Reshaping a small binder for a CorA family protein

The target is a CorA family magnesium transporter protein from Peribacillus muralis, possibly just one domain of it. The binding site is a largely helical surface where hydrophobic side chains lie among polar and charged ones.

Target sequence: VSQLCNIPMEFLRDPLDLEESARIQYDEETKCTLIINDVPTIDMNHGQFDSYITIPIGIILGTDYIVTVCNQATNSLENVIKKNVNTSMKSRFALEILFSISTQYIEKLKQLNKQRLKIENNLRDSLTNKQLFDLMEIEKSLVYFLTSLKGNGDIITKLFR

The starting binder has 63 residues and two helices: MFKGLSKDEMKVVRKAYRGVKKAYINALSGFLELKRQYGEGDDEDSREVRRSIEAVRRELNKL

All structures and binding changes here are computed predictions, not experimental observations. Each variant is made from the template, the best design so far, and compared with it. Edits are always to the binder, and residues numbered above 63 always belong to the target.

1. Val20, in the binder's first helix, rests against the target's Asn152 and Ile156. Does Val20Leu send binding up, down or nowhere? Far down, by prediction. Leucine keeps those neighbors and reaches Ser102, Leu149 and Gly153, but binder Tyr17 loses Thr157. The longer side chain may crowd the interface.

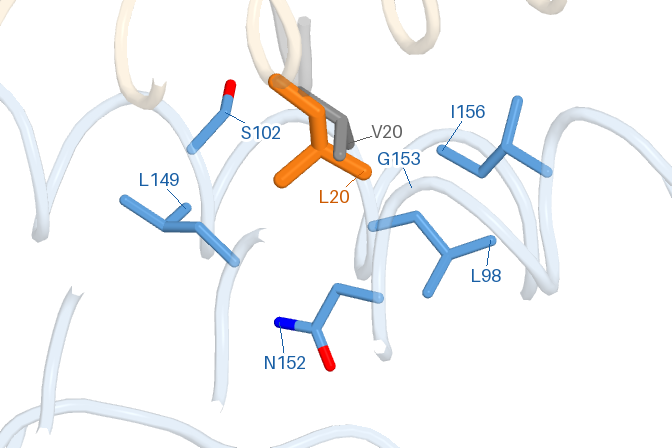
Val20Leu near Ser102, Asn152 and Ile156, with the old side chain gray, the new one orange and target residues blue. These views use one predicted model apiece and draw its polar contacts as dashes; the text follows the consensus of the predictions, so the two can differ.

2. Ala23 sits against Ile106 and Leu149. Does Ala23Val improve recognition of the target? No, predicted recognition is much worse. Valine meets Phe99 and Ser102 instead, and the binder shifts, pulling Val12 and Val13 off Leu95. A branched side chain probably does not fit where the methyl did.

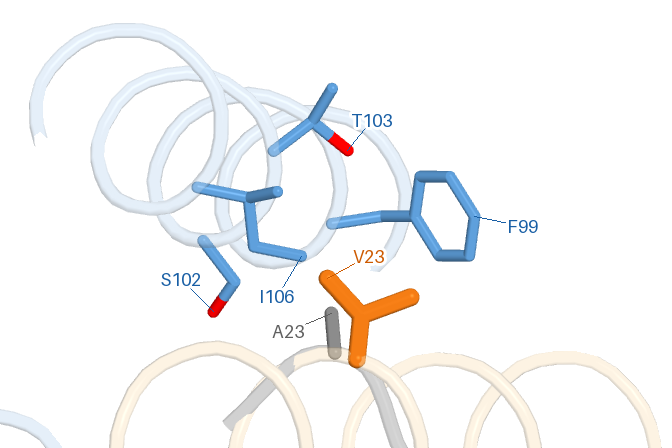
Ala23Val near Phe99, Ser102 and Ile106, with the old binder laid onto the new pose.

3. Val20 touches Asn152 and Ile156, while Leu28, further along the helix, touches Leu146. Would Val20Ala+Leu28Ser bind better or worse than the template? Worse, in the prediction. The binder shifts and both smaller residues only graze the target. Lost hydrophobic packing is a plausible cause, though the edits cannot be separated.

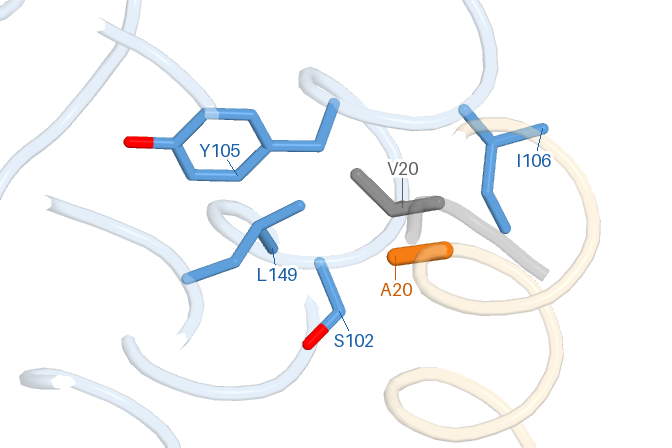
Val20Ala near Ser102, Ile106 and Leu149, with the old binder laid onto the new pose.

4. Ala16 lies against Leu95. Can Ala16Gln out-bind the template? Yes, it is predicted to, and it becomes the template. Glutamine keeps Leu95, leans on Arg92 and hydrogen-bonds to that residue's backbone. The binder shifts: Val12 and Val13 leave Leu95, while Phe2 gains Phe160 and Leu5 gains Thr87 and Ser88. The amide may anchor this new arrangement.

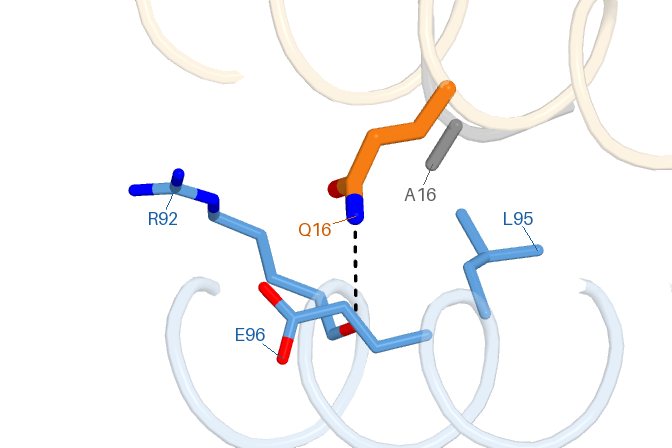
Ala16Gln near Arg92, Leu95 and Glu96, with the old binder laid onto the new pose.

5. Ala27 now only skims the patch around Ile106 and Leu109, and Gln37 leans on and hydrogen-bonds to Arg116. Is Ala27Ser+Gln37Arg a gain, a loss or neutral? Neutral for predicted binding. Serine stays marginal, while arginine hydrogen-bonds to Asn113, holds Arg116 through a backbone hydrogen bond and forms a salt bridge with Glu120. Water may compete for these polar partners.

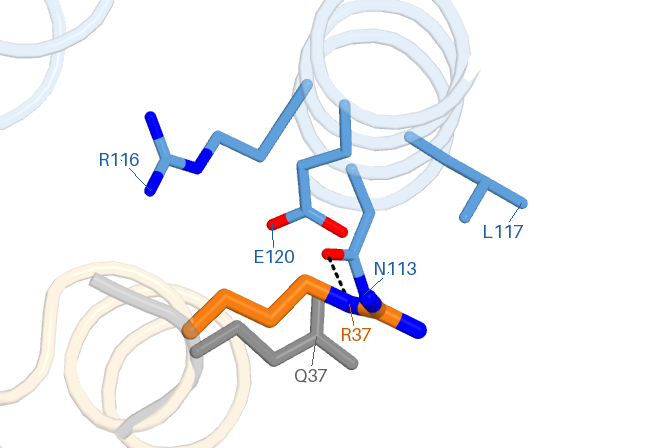
Gln37Arg near Asn113, Arg116 and Glu120.

6. Tyr24 nestles against Leu149, Gly153 and Ile156 and hydrogen-bonds to the Leu149 backbone. Would Tyr24Ser tighten or loosen the grip? It is predicted to loosen it greatly, leaving no reliable placement on the target. Serine is presumably too small to cover the surface under the ring.

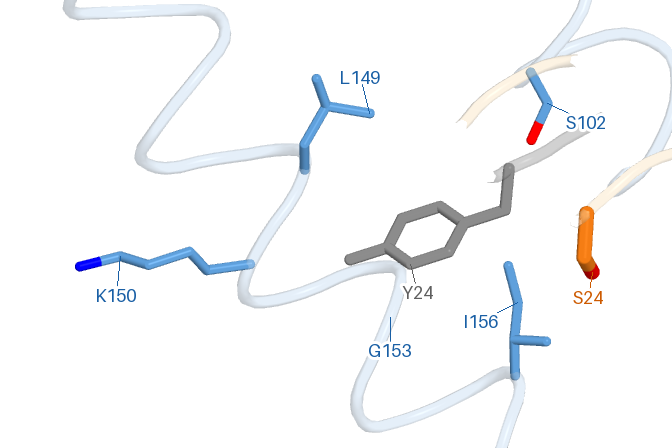
Tyr24Ser near Leu149, Gly153 and Ile156, with the variant laid onto the earlier pose.

7. Val49, in the second helix, just brushes Leu146. With Val49Ala, is binding up, down or flat? Predicted flat. Alanine is equally remote, suggesting little depends on this contact. Elsewhere, binder Lys35 pairs with Glu139 and Glu59 meets Thr157, while Tyr38 leaves Leu135.

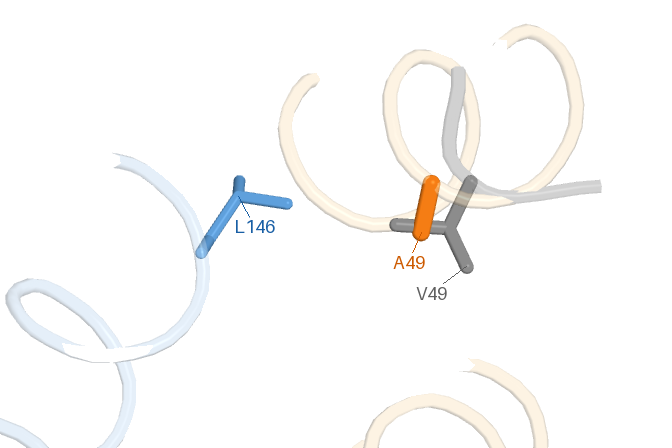
Val49Ala near Leu146.

8. Tyr24 has its ring against Leu149, Gly153 and Ile156. Is the target better recognized with Tyr24Trp? No, modelled recognition worsens. Tryptophan keeps the same partners, even the backbone hydrogen bond, so the contacts do not explain the drop. Its double ring may be too bulky.

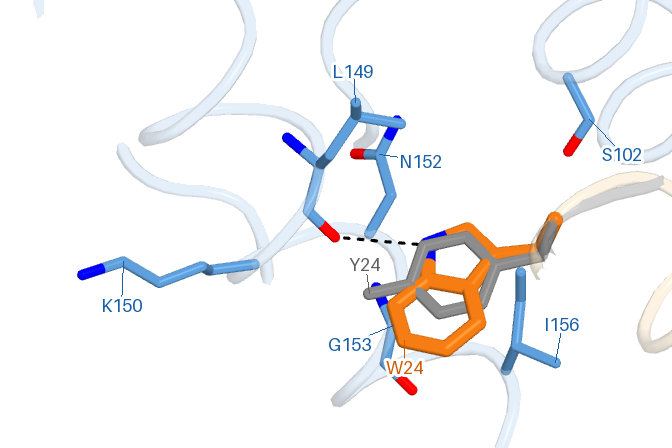
Tyr24Trp near Leu149, Gly153 and Ile156.

9. Glu9 touches Ser88, and Gln37, at the helix's other end, hydrogen-bonds to Arg116. Does Glu9Gln+Gln37Ile bind better or worse? Far worse is the prediction. The binder adopts a different pose, with Gln9 on Leu95 and Ile37 without a lasting partner. Isoleucine's side chain cannot hydrogen-bond, but either edit could be responsible.

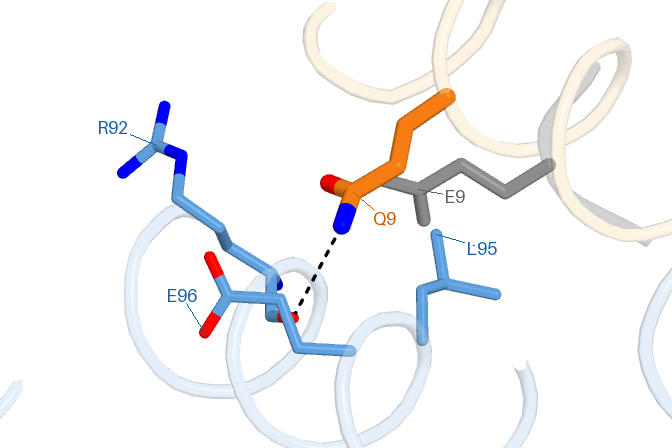
Glu9Gln near Arg92, Leu95 and Glu96, with the old binder laid onto the new pose.

10. Val12 grazes Arg92, and Val13 rests on Ser91. Can Val12Ala+Val13Glu beat the template? No, its predicted binding falls far short, and no dependable pose emerges. A charge near the hydrophobic Leu95 and Phe160 could be costly, although trimming Val12 may also contribute.

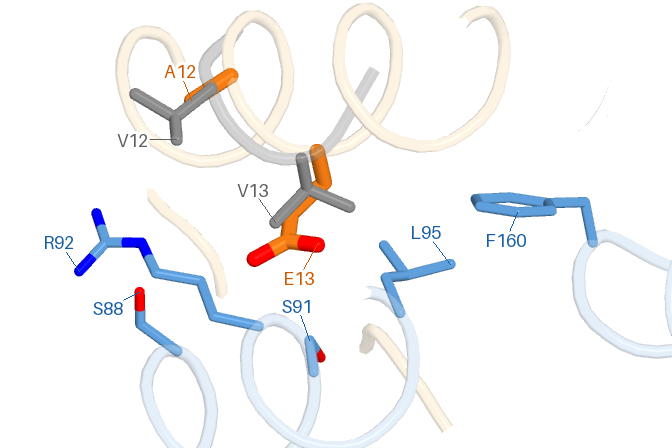
Val12Ala+Val13Glu near Ser91, Arg92, Leu95 and Phe160.

11. Tyr24 covers Leu149, Gly153 and Ile156, while Lys62, near the binder's end, sits close to the similarly charged Arg161. Is Tyr24His+Lys62Arg a gain, a loss or neutral? A predicted gain, and the new template. Histidine keeps the packing without the backbone hydrogen bond, Arg62 has no stable target partner, and binder Glu59 hydrogen-bonds to Thr157. A smaller ring may fit better, or charge repulsion may ease; neither edit is tested alone.

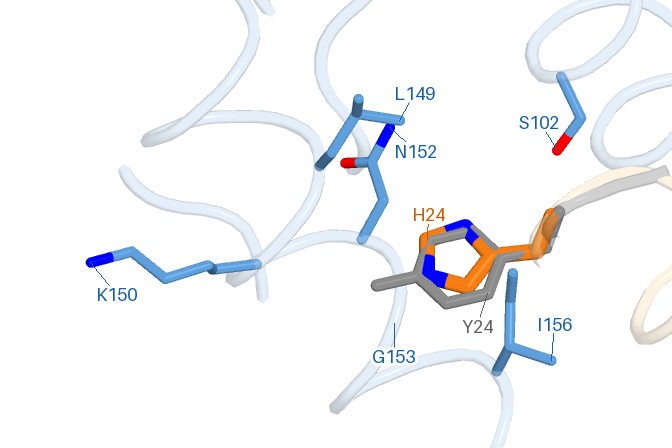
Tyr24His near Leu149, Gly153 and Ile156.

12. Leu34 lies against Leu112, Asn113 and Leu142. Does Leu34Trp tighten or loosen the hold? It loosens the computed hold. Tryptophan keeps those neighbors and adds Arg116 and Ile138, and binder Tyr38 hydrogen-bonds to Arg116. The extra contacts do not explain the loss, though bulk may strain the fit.

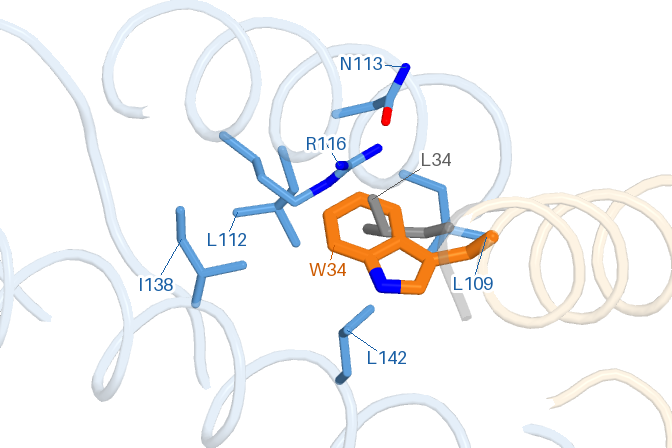
Leu34Trp near Leu112, Arg116, Ile138 and Leu142.

13. Gly30 hardly reaches Leu109, and Glu48, in the second helix, forms a salt bridge with Lys150. Does Gly30Lys+Glu48Gln move binding up, down or neither? Down, by prediction. Lys30 lies against Leu109 and Lys110, while Gln48 holds Lys150 through a neutral hydrogen bond. Bringing lysines together and giving up a charge pair could each hurt.

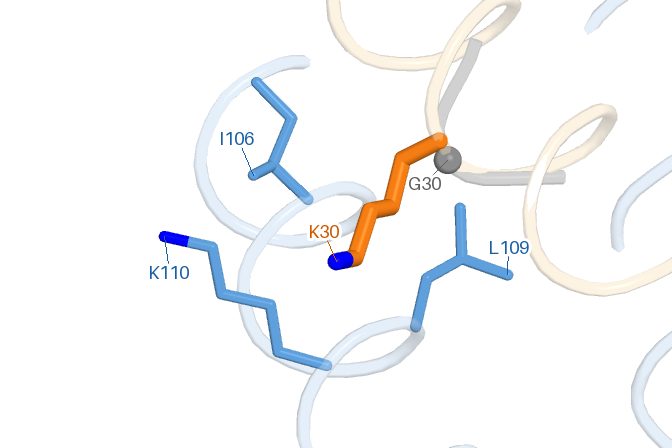
Gly30Lys near Ile106, Leu109 and Lys110.

14. Lys3, in the opening loop, brushes Thr87, and Glu40, between the helices, sits near the likewise negative Glu139. Does Lys3Glu+Glu40Met improve recognition? No, predicted recognition is essentially unchanged. Glu3 remains peripheral and Met40 finds no consistent partner, so both probably face mostly solvent.

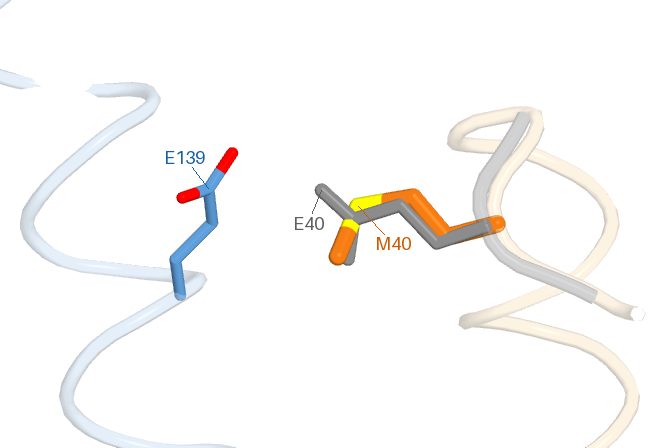
Glu40Met near Glu139.

15. Phe2 sits among Ser91, Leu95, Leu159 and Phe160, and Ala27 skims Ile106 and Leu109. Would Phe2Arg+Ala27Arg bind better or worse? Much worse, as modelled, with no trustworthy pose. Both edits put a long, charged side chain beside hydrophobic surface, and either might disrupt it.

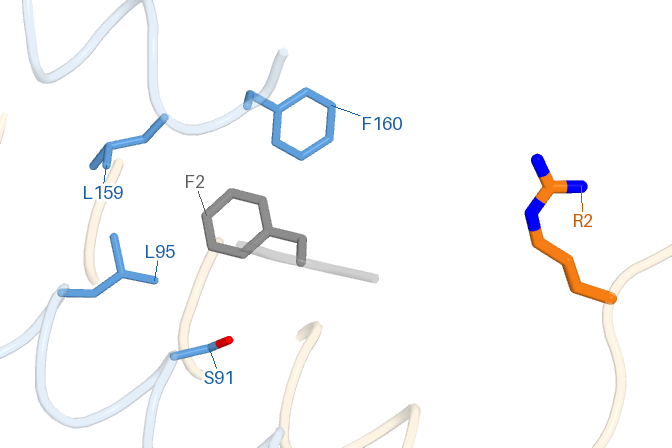
Phe2Arg near Leu95, Leu159 and Phe160, with the variant laid onto the earlier pose.

16. Gln16 touches Arg92 and Leu95 and hydrogen-bonds to the Arg92 backbone. Can Gln16Ala outdo the template? No, it is predicted to fall well short. Alanine meets Phe99 as the binder shifts, Val12 and Val13 return to Leu95, and Phe2 loses Phe160. This reversal supports the idea that glutamine sets the pose.

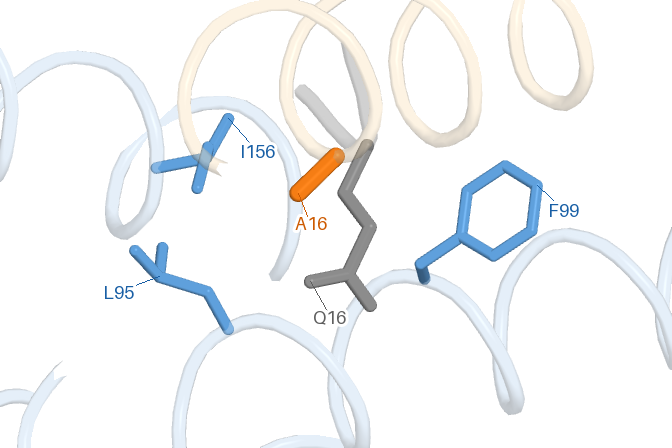
Gln16Ala near Leu95 and Phe99, with the old binder laid onto the new pose.

17. Glu40 lies near the negative charge of Glu139. Gain, loss or neutral for Glu40Gln? Neutral for computed binding. Glutamine removes the charge and only grazes Glu139. Together with the methionine variant, this suggests the repulsion costs little.

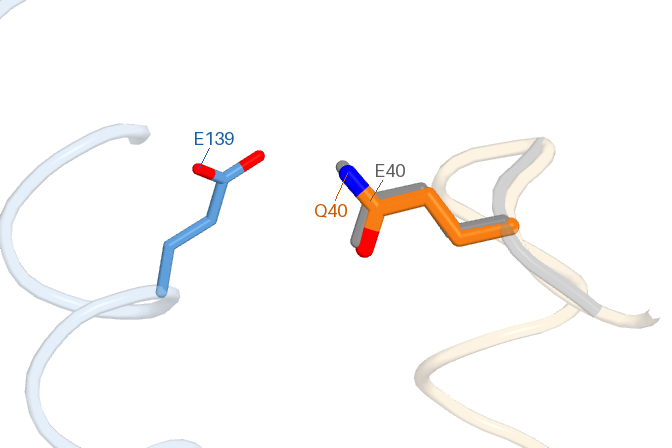
Glu40Gln near Glu139.

18. His24 rests on Leu149, Gly153 and Ile156. Would His24Arg strengthen or weaken the grip? It sharply weakens the predicted grip, and the binder's placement becomes uncertain. This patch seems to prefer a compact ring to a long, flexible, charged chain.

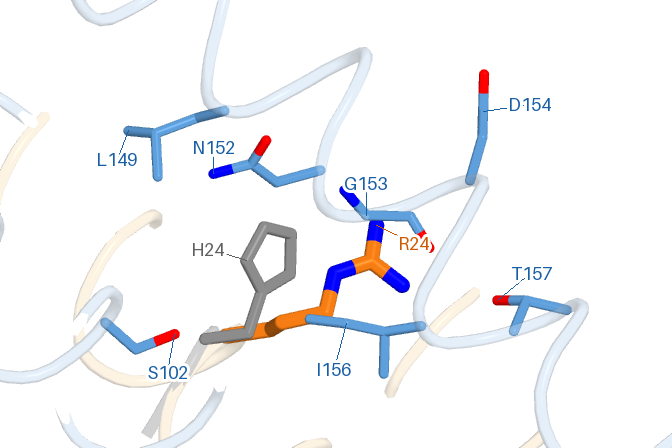
His24Arg near Leu149, Gly153 and Ile156, with the variant laid onto the earlier pose.

19. Gln37 leans on Arg116 and makes a backbone hydrogen bond with it. Is binding up, down or flat with Gln37Glu? Flat, by prediction. Glutamate forms a salt bridge with Arg116, but the cost of shedding water may cancel the attraction.

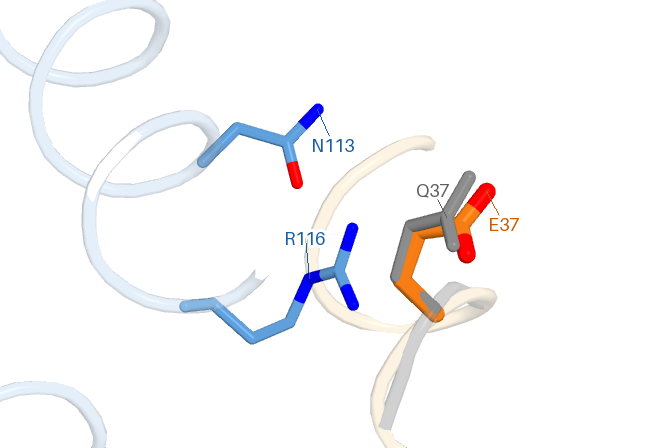
Gln37Glu near Asn113 and Arg116.

The best design carries Ala16Gln+Tyr24His+Lys62Arg. It has a confidently modelled interface and is predicted to bind far better than the starting binder.

Final sequence: MFKGLSKDEMKVVRKQYRGVKKAHINALSGFLELKRQYGEGDDEDSREVRRSIEAVRRELNRL

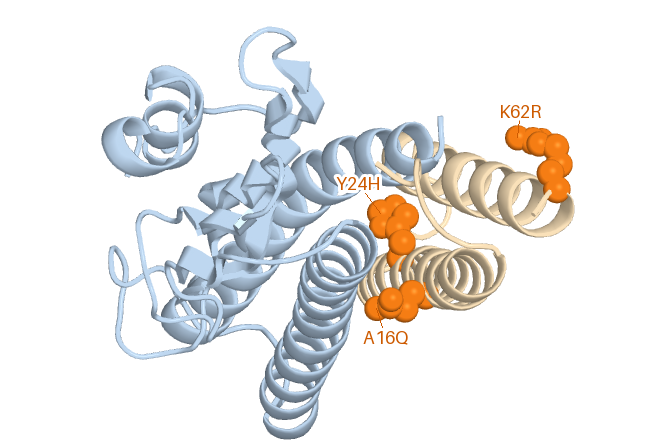
The final complex, with the target pale blue, the binder pale orange and side chains that differ from the start as orange spheres.

The predictions favor a closely fitted hydrophobic face with well-placed polar anchors. The clearest anchor is binder Gln16, which reaches the target's Arg92 backbone. Position 24 wants a modest ring over Leu149, Gly153 and Ile156: histidine, introduced alongside Arg62, or tyrosine, rather than serine, tryptophan or arginine. Binder Phe2, Tyr17 and Val20 surround the target's Leu95, while Phe31 and Leu34 cover Leu142. Glu48 pairing with Lys150 looks worth keeping, though it is never edited alone.

The predictions discourage extra bulk at position 34 and, in the starting pose, at 20 and 23. Paired edits also warn against charges beside hydrophobic patches. Positions 3, 40 and 49 tolerate the changes tried, and position 37 accepts long polar side chains, but new salt bridges there bring no predicted gain.